Substitutions in a minibinder against a phage-like protein

A tryptophan stands out in this site on the target, a phage-like protein: two helices of the starting minibinder gathered their hydrophobic side chains around its ring. Every structure and every effect on binding described here was computed, and none was measured.

Target sequence: MTYRNVVSAVVRALAAETINSAGGCDFEPKVQCAKQKGEIVGKEAAFLTDCWVFGRLHKGLEASQWRALVAKFSTHTDRKHAAIAELTRAIRSPAPERFRHCAVVTWALPKLPGVEGKRSTNVLPAAWYELDNWSDEPHPIKTQERWRREIRKSLESAVDNALQAAQEILDQEDLIGTEAA

Starting binder: MWTEEERKNLALFIRRSFERFGSGSEEAYKNFIKWLKSIFKKMKLSEDDRELVEEIMEELKEQR

Modelled complex:
Amino acid sequence: MTYRNVVSAVVRALAAETINSAGGCDFEPKVQCAKQKGEIVGKEAAFLTDCWVFGRLHKGLEASQWRALVAKFSTHTDRKHAAIAELTRAIRSPAPERFRHCAVVTWALPKLPGVEGKRSTNVLPAAWYELDNWSDEPHPIKTQERWRREIRKSLESAVDNALQAAQEILDQEDLIGTEAA
Amino acid sequence: MWTEEERKNLALFIRRSFERFGSGSEEAYKNFIKWLKSIFKKMKLSEDDRELVEEIMEELKEQR
């Protein structure tokens, strides 16, 4: 089985980890006992591949790279928030730390309309997306807009770096289709 | 009225933010609580959402 691209691989691996954490795989005894062909093995193989990719990426990426991917792509709410907190510490910006934290959180939990009928499940109440709420003191709006833009650019650069490293790992395993970035 | 996911994300955001910004001193705690209250004051909270906020605030007071 191959993934369409590295982003798809990361998204599925992190989603598989979320599923595995919530109840694990119930297929262990069924896999040993089942001689069934095709349909069950196909779904189990895909899920097991996703779980295996999770392990490889978690071990093979640097901690900063891993946190960037978890913050951006994870569906595991607790782990996503933990990664957000660590990224906030790492971001280099003249903005106050509380502003940086709000910028990272709203970037990781974007206020997006649904895509093809799917609503984002990782959103905050609307007030948290307003720049004037990201500080305990007033700042000029143009300054706040510049800070948010620069922080988001830094975050996307970190994600792009992490995706490049993930691509290299998965290419070694021949898991990405012929659509390498 | 917030969705269950909004409630979970907000609670985790506040708890993680508190660990970083609000737990280092009495001044940090007071500043953090003041900041949160200023944001919530701008919102129309349902009774259920207000109860969540109060529960979180009490939890933070116990953890400082």
């Amino acid at each position: 089985m191959t993934y369409r691209n590295v982003v798809s691989a990361v998204v599925r691996a992190l989603a598989a980890e979320t599923i595995n954490s919530a109840g694990g795989c119930d297929f262990e005894p069924k896999v040993q006992c089942a001689k069934q062909k095709g349909e069950i093995v196909g779904k189990e193989a895909a899920f097991l591949t996703d779980c295996w990719v999770f392990g490889r990426l978690h071990k093979g990426l640097e901690a900063s790279q891993w946190r960037a991917l978890v913050a951006k792509f994870s569906t595991h709410t607790d782990r996503k928030h933990a990664a957000i907190a660590e990224l906030t510490r790492a971001i280099r910006s003249p903005a106050p730390e509380r502003f940086r934290h709000c910028a990272v959180v709203t970037w990781a939990l974007p206020k997006l309309p649904g895509v093809e009928g799917k609503r984002s499940t990782n959103v905050l109440p609307a007030a948290w997306y307003e720049l004037d709420n990201w500080s305990d003191e007033p700042h000029p709006i143009k300054t706040q807009e510049r800070w948010r833009r620069e922080i988001r650019k830094s975050l996307e650069s970190a994600v792009d770096n992490a995706l490049q490293a993930a691509q290299e790992i998965l290419d070694q395993e021949d898991l990405i289709g012929t659509e390498a970035a | 009225m917030w969705t269950e996911e909004e409630r979970k994300n907000l609670a985790l955001f506040i708890r993680r933010s508190f660990e970083r910004f609000g737990s280092g001193s009495e001044e940090a705690y007071k500043n953090f609580i003041k900041w949160l209250k200023s944001i919530f004051k701008k919102m129309k909270l349902s009774e259920d959402d207000r109860e969540l906020v109060e529960e979180i605030m009490e939890e933070l007071k116990e953890q400082r």

That tryptophan, W128, met binder residues L10, F13, W35, L36, I39 and F40. All substitutions were in the 64-residue binder, so higher numbers always belong to the target. Each design was built from the incumbent, the best design up to that point.

The first design changed E to F at position 6 and R to N at position 20. E6 had rested on V123 and P125, while R20 lay along R89 and E97, forming a salt bridge with E97 and a hydrogen bond to the A85 backbone. One would expect this variant to bind far more weakly than the start. F6 added L124, but N20 made only a hydrogen bond to R89, and binder N9 lost its bonds to H81 and V123. Either loss could have mattered.

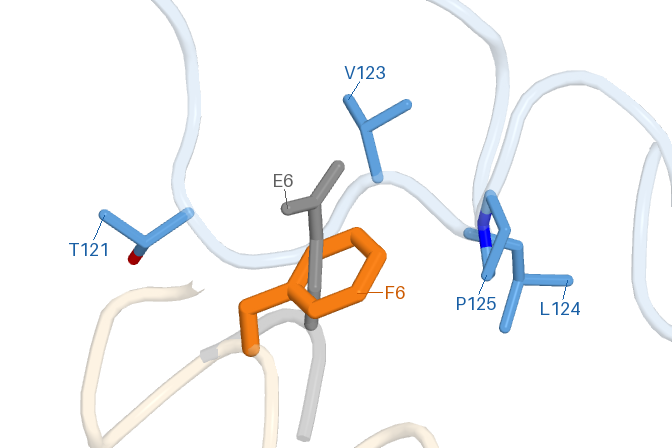
E to F at position 6 beside target V123, L124 and P125, with the old side chain gray, the new one orange and target residues blue. Each close-up shows one of several predicted models, with close polar atoms joined by dashes; only those that persist from model to model count as bonds in the text.

Next came L to A at position 12, which had touched T77, D78 and H81, and I to V at position 39, which had touched W128 and N133. According to the prediction, this design bound better, and it became the incumbent. A12 reached only H81, V39 kept both partners, and binder M43 gained W128. Smaller side chains perhaps let the helices settle, though neither substitution was tested alone.

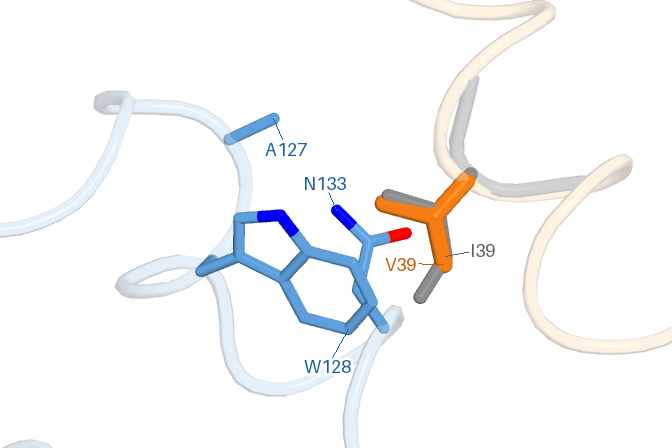
I to V at position 39, with target A127, W128 and N133.

The third design took A to I at position 12, V to L at position 39 and M to I at position 43. A12 had contacted H81, V39 had met W128 and N133, and M43 had met A127 and W128. It greatly underperformed the incumbent in predicted binding. Those contacts survived and I12 added T77, but binder W35 and L36 lost W128, and F13 lost C102. The reshaped side chains may have displaced their neighbours.

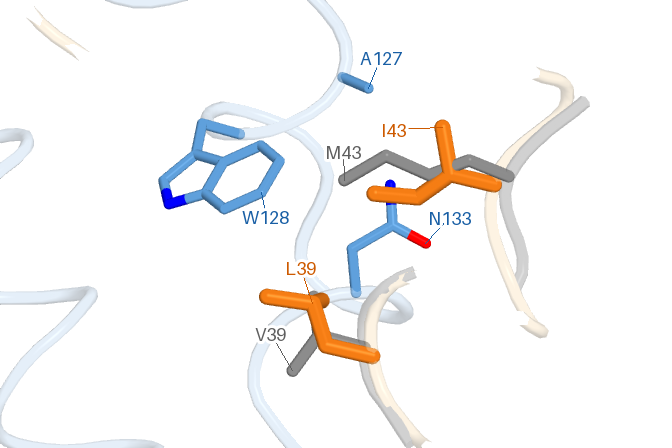
M to I at position 43 and V to L at position 39 near target A127, W128 and N133, with the old binder laid onto the new pose.

E to Q at position 6 was paired with S to P at position 17. E6 had sat against V123 and L124, and S17 had hydrogen-bonded to H101. The pair left a far weaker predicted binder, with no reliable placement on the target. Proline lacks both the hydroxyl and a backbone NH, so it plausibly disturbed the first helix.

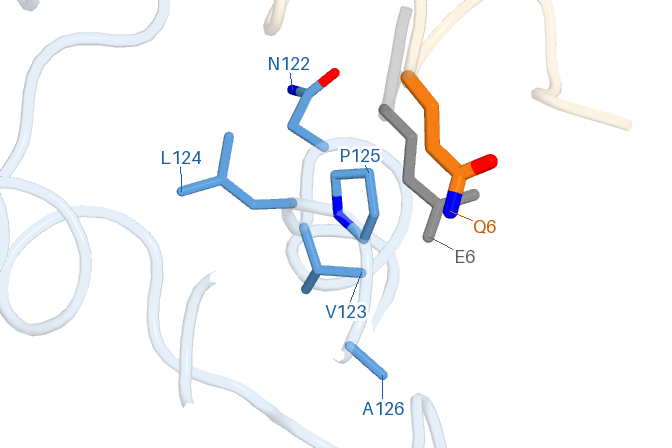
E to Q at position 6, with target N122 through A126.

Another design made R to Y at position 16, which had touched A82, and L to V at position 36, which had touched W128. One would expect it to bind about as tightly as the incumbent, which stayed. Y16 leaned on H81 and V36 still reached W128. Small gains and losses elsewhere may have cancelled.

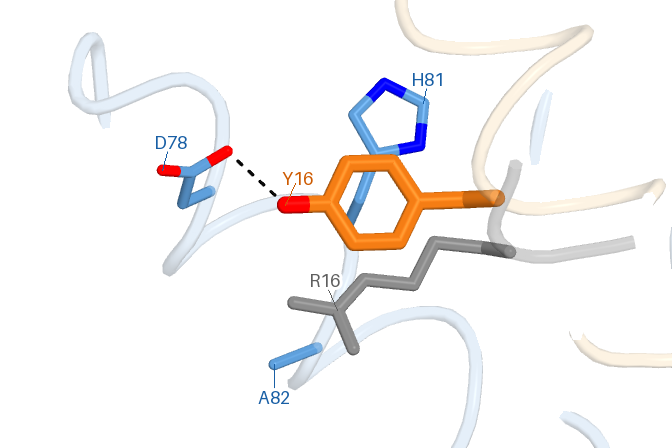
R to Y at position 16, with target D78, H81 and A82.

R to S at position 20 came with W to Q at position 35. R20 had lain by R89 and E97, while W35 spanned R98, C102, W128 and D136 and bonded to the N133 backbone. The prediction had this variant binding far worse, and no dependable pose emerged. Glutamine probably could not replace the broad indole ring, although shortening residue 20 may also have hurt.

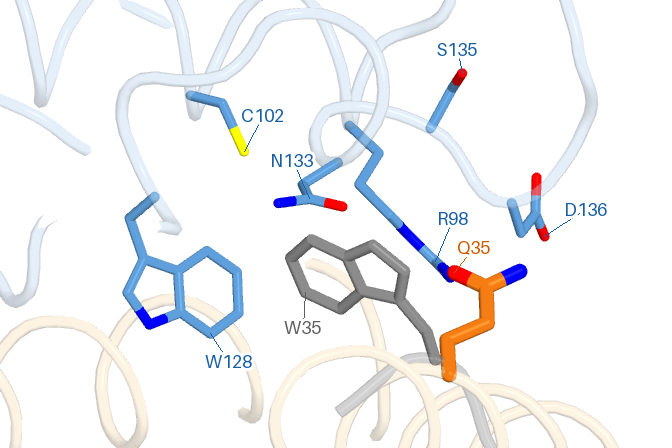
W to Q at position 35 near target R98, C102, W128 and N133, with the variant laid onto the earlier pose.

The seventh design combined E to V at position 6, F to Q at position 21 and M to E at position 43. E6 had touched V123 and L124, F21 had covered E97, R98 and H101, and M43 had met A127 and W128. It fell far short of the incumbent in modelled binding. The binder moved: V6 met target E17, N20 and S21, Q21 met target K37 through E39, and E43 had no steady partner. Making two hydrophobic contacts polar likely undermined the original site.

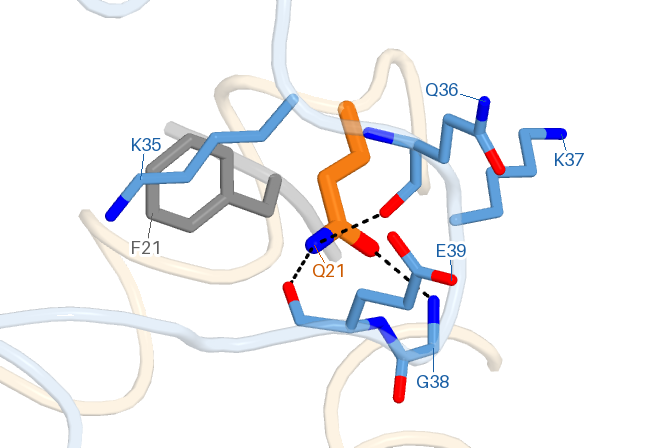
F to Q at position 21 near target K37, G38 and E39, with the old binder laid onto the new pose.

F to N at position 21 replaced the same ring over E97, R98 and H101, while K to S at position 42 replaced a hydrogen-bond donor to N133. Together they left the binder much weaker in the prediction. Its position was uncertain, which again suggested, without isolating it, a need for the F21 ring.

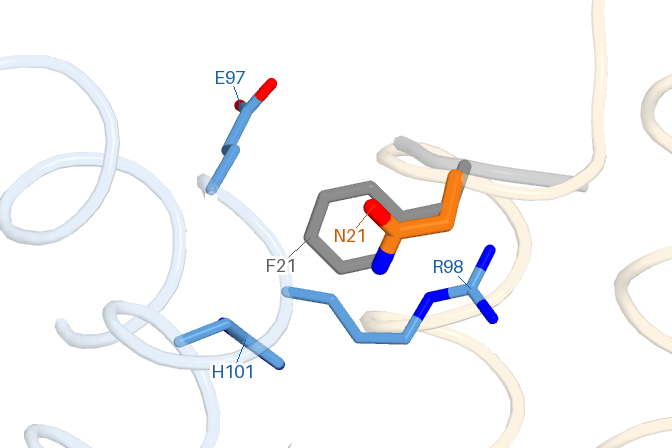
F to N at position 21 near target E97, R98 and H101, with the variant laid onto the earlier pose.

W to G at position 35 and V to T at position 39 altered two residues that had both contacted W128 and N133. One would expect far looser binding than the incumbent's. No trustworthy complex was obtained. Glycine removes the ring and favors helices poorly, and threonine brings a hydroxyl to a nonpolar contact, so both could have contributed.

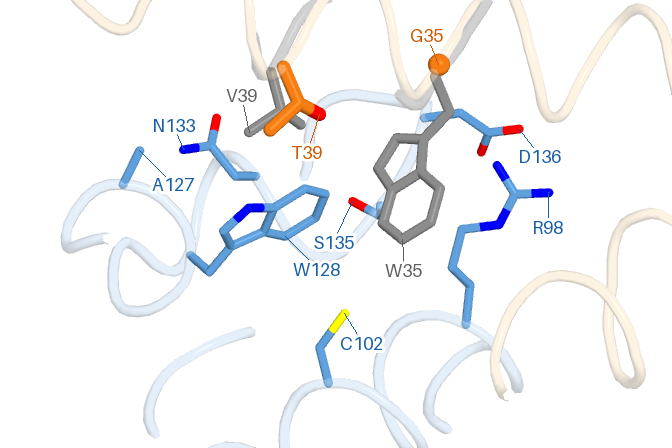
W to G at position 35 and V to T at position 39 near target R98, W128 and N133, with the variant laid onto the earlier pose.

The tenth design made N to S at position 9 and K to E at position 42. N9 had touched L109 and hydrogen-bonded to H81 and the V123 backbone, and K42 had bonded to N133. According to the prediction, it bound far worse. It could not be placed with confidence. Serine may be too short to bridge those partners, and glutamate cannot donate lysine's hydrogen bond.

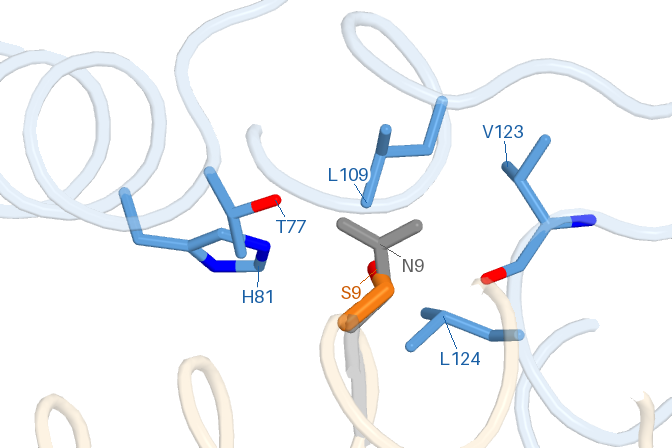
N to S at position 9 near target H81, L109 and V123, with the variant laid onto the earlier pose.

Then came R to L at position 20, N to S at position 31 and E to K at position 51. R20 had paired with E97 while close to positively charged R89, N31 had grazed R98 and D136, and E51 had no lasting target contact. This design outperformed the incumbent in predicted binding and replaced it. L20 nestled among A85, T88, R89 and H101, S31 hydrogen-bonded to R98, and K51 stayed free of the target. Broader packing and relief of charge repulsion may have outweighed the lost salt bridge, with possible help from S31.

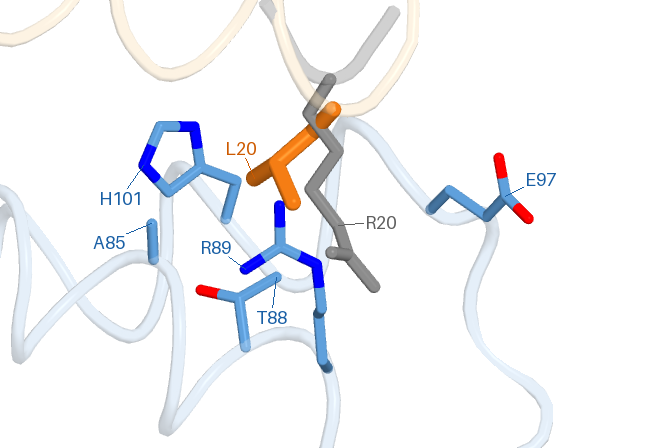
R to L at position 20, with target A85, T88, R89, E97 and H101.

E to K at position 6, which had lain along N122 through P125, accompanied K to S at position 41, which had no steady partner. The pair left a stronger predicted binder and was carried forward. K6 lay along V123 through P125, and S41 remained unengaged. Elsewhere L20 gained E97, S31 bonded to D136 and M43 reached P125, while N9 lost its V123 bond. The contacts did not reveal which substitution helped.

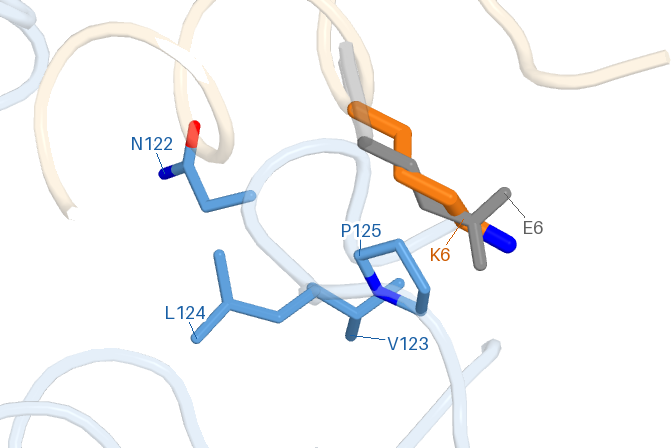
E to K at position 6, with target N122 through P125.

The next design made N to S at position 9, which had held H81 and L109, and L to R at position 20, which had filled the patch around A85 and R89. One would expect it to bind far more weakly than the incumbent. S9 touched only N122. R20 recovered its salt bridge and A85 bond, but again sat near R89 and missed T88 and H101. Both substitutions probably cost something.

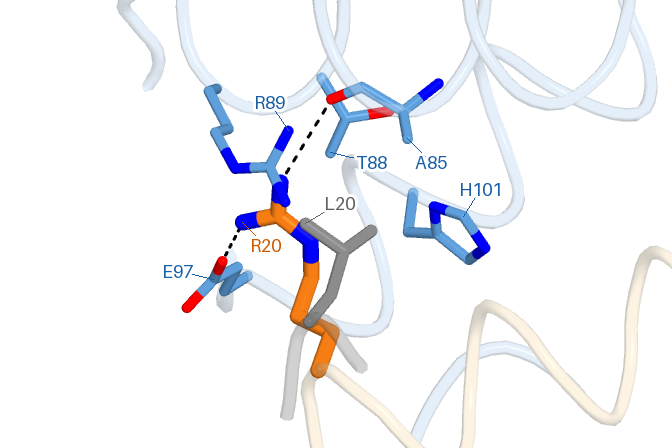
L to R at position 20, with target A85, T88, R89, E97 and H101.

E to W at position 5, which lacked a steady contact, was joined by F to Y at position 13, which had fitted among H101, C102, V105 and W128. Computed binding was far worse, with no convincing pose. That largely nonpolar pocket may not tolerate a hydroxyl, though an effect of W5 could not be excluded.

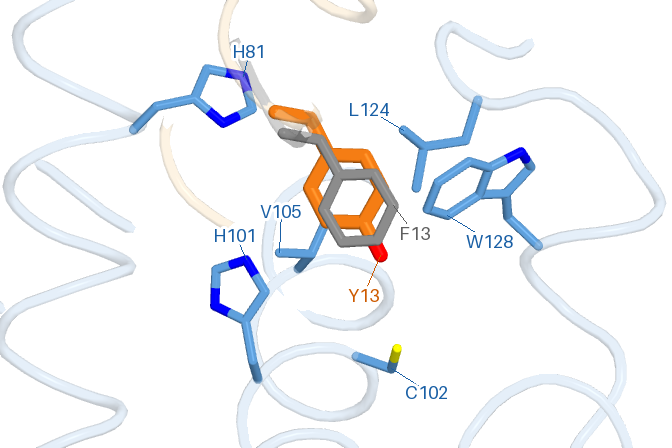
F to Y at position 13, with target H101, C102, V105 and W128.

F to R at position 13, L to Q at position 20 and F to Y at position 40 changed the residues facing that pocket, the A85 patch and W128, respectively. The design lagged far behind the incumbent in predicted binding, and its placement was unresolved. All three added polarity, and burying a charge at position 13 seemed especially costly.

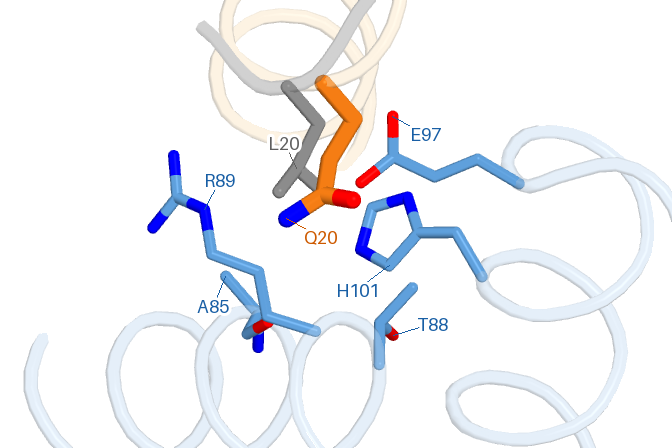
L to Q at position 20 near target A85, T88, R89 and E97, with the variant laid onto the earlier pose.

S to Q at position 17, which had bonded to H101, came with F to V at position 40, which had rested on W128. These left a much weaker predicted binder. Q17 bonded to both R98 and H101, but V40 no longer reached the target, and L20 lost T88, R89 and E97. The extra hydrogen bond apparently did not repay the lost packing.

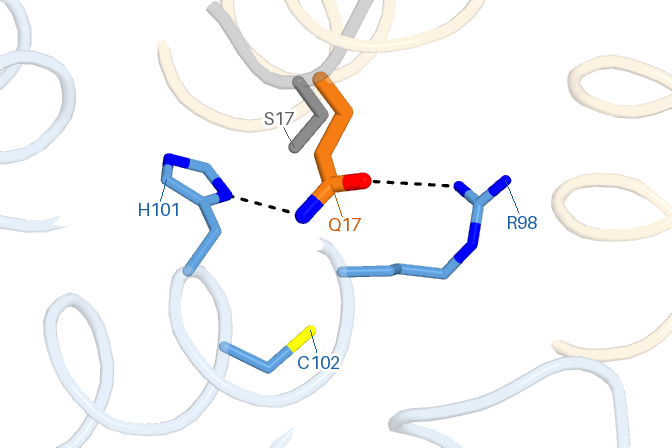
S to Q at position 17, with target R98, H101 and C102.

The twelfth design was the best overall, carrying K6, A12, L20, S31, V39, S41 and K51. It was predicted to bind far better than the start, through a confidently modelled interface.

Final binder: MWTEEKRKNLAAFIRRSFELFGSGSEEAYKSFIKWLKSVFSKMKLSEDDRKLVEEIMEELKEQR

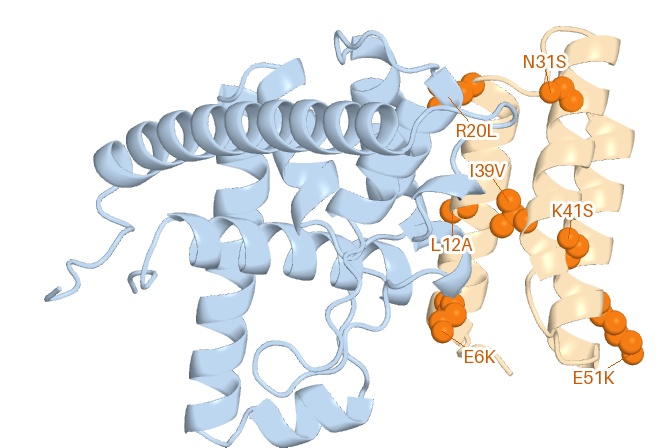
The whole final complex, with the target pale blue, the binder pale orange and side chains that differ from the start as orange spheres.

The predictions favored a hydrophobic face over target W128, C102 and H101, carried by binder F13, F21, W35 and F40 and supported by L10, L36, V39 and M43. They favored leucine at position 20 beside target R89, a small residue at 12, and hydrogen bonds from N9 to H81, S17 to H101, S31 to R98 and D136, and K42 to N133. Lysine suited position 6, and positions 16 and 36 tolerated the one pair of changes tried. Because substitutions always came in groups, these preferences remain inferences. The predictions argued against shrinking the aromatic residues or making them polar, shortening N9, and placing proline or a longer side chain at position 17.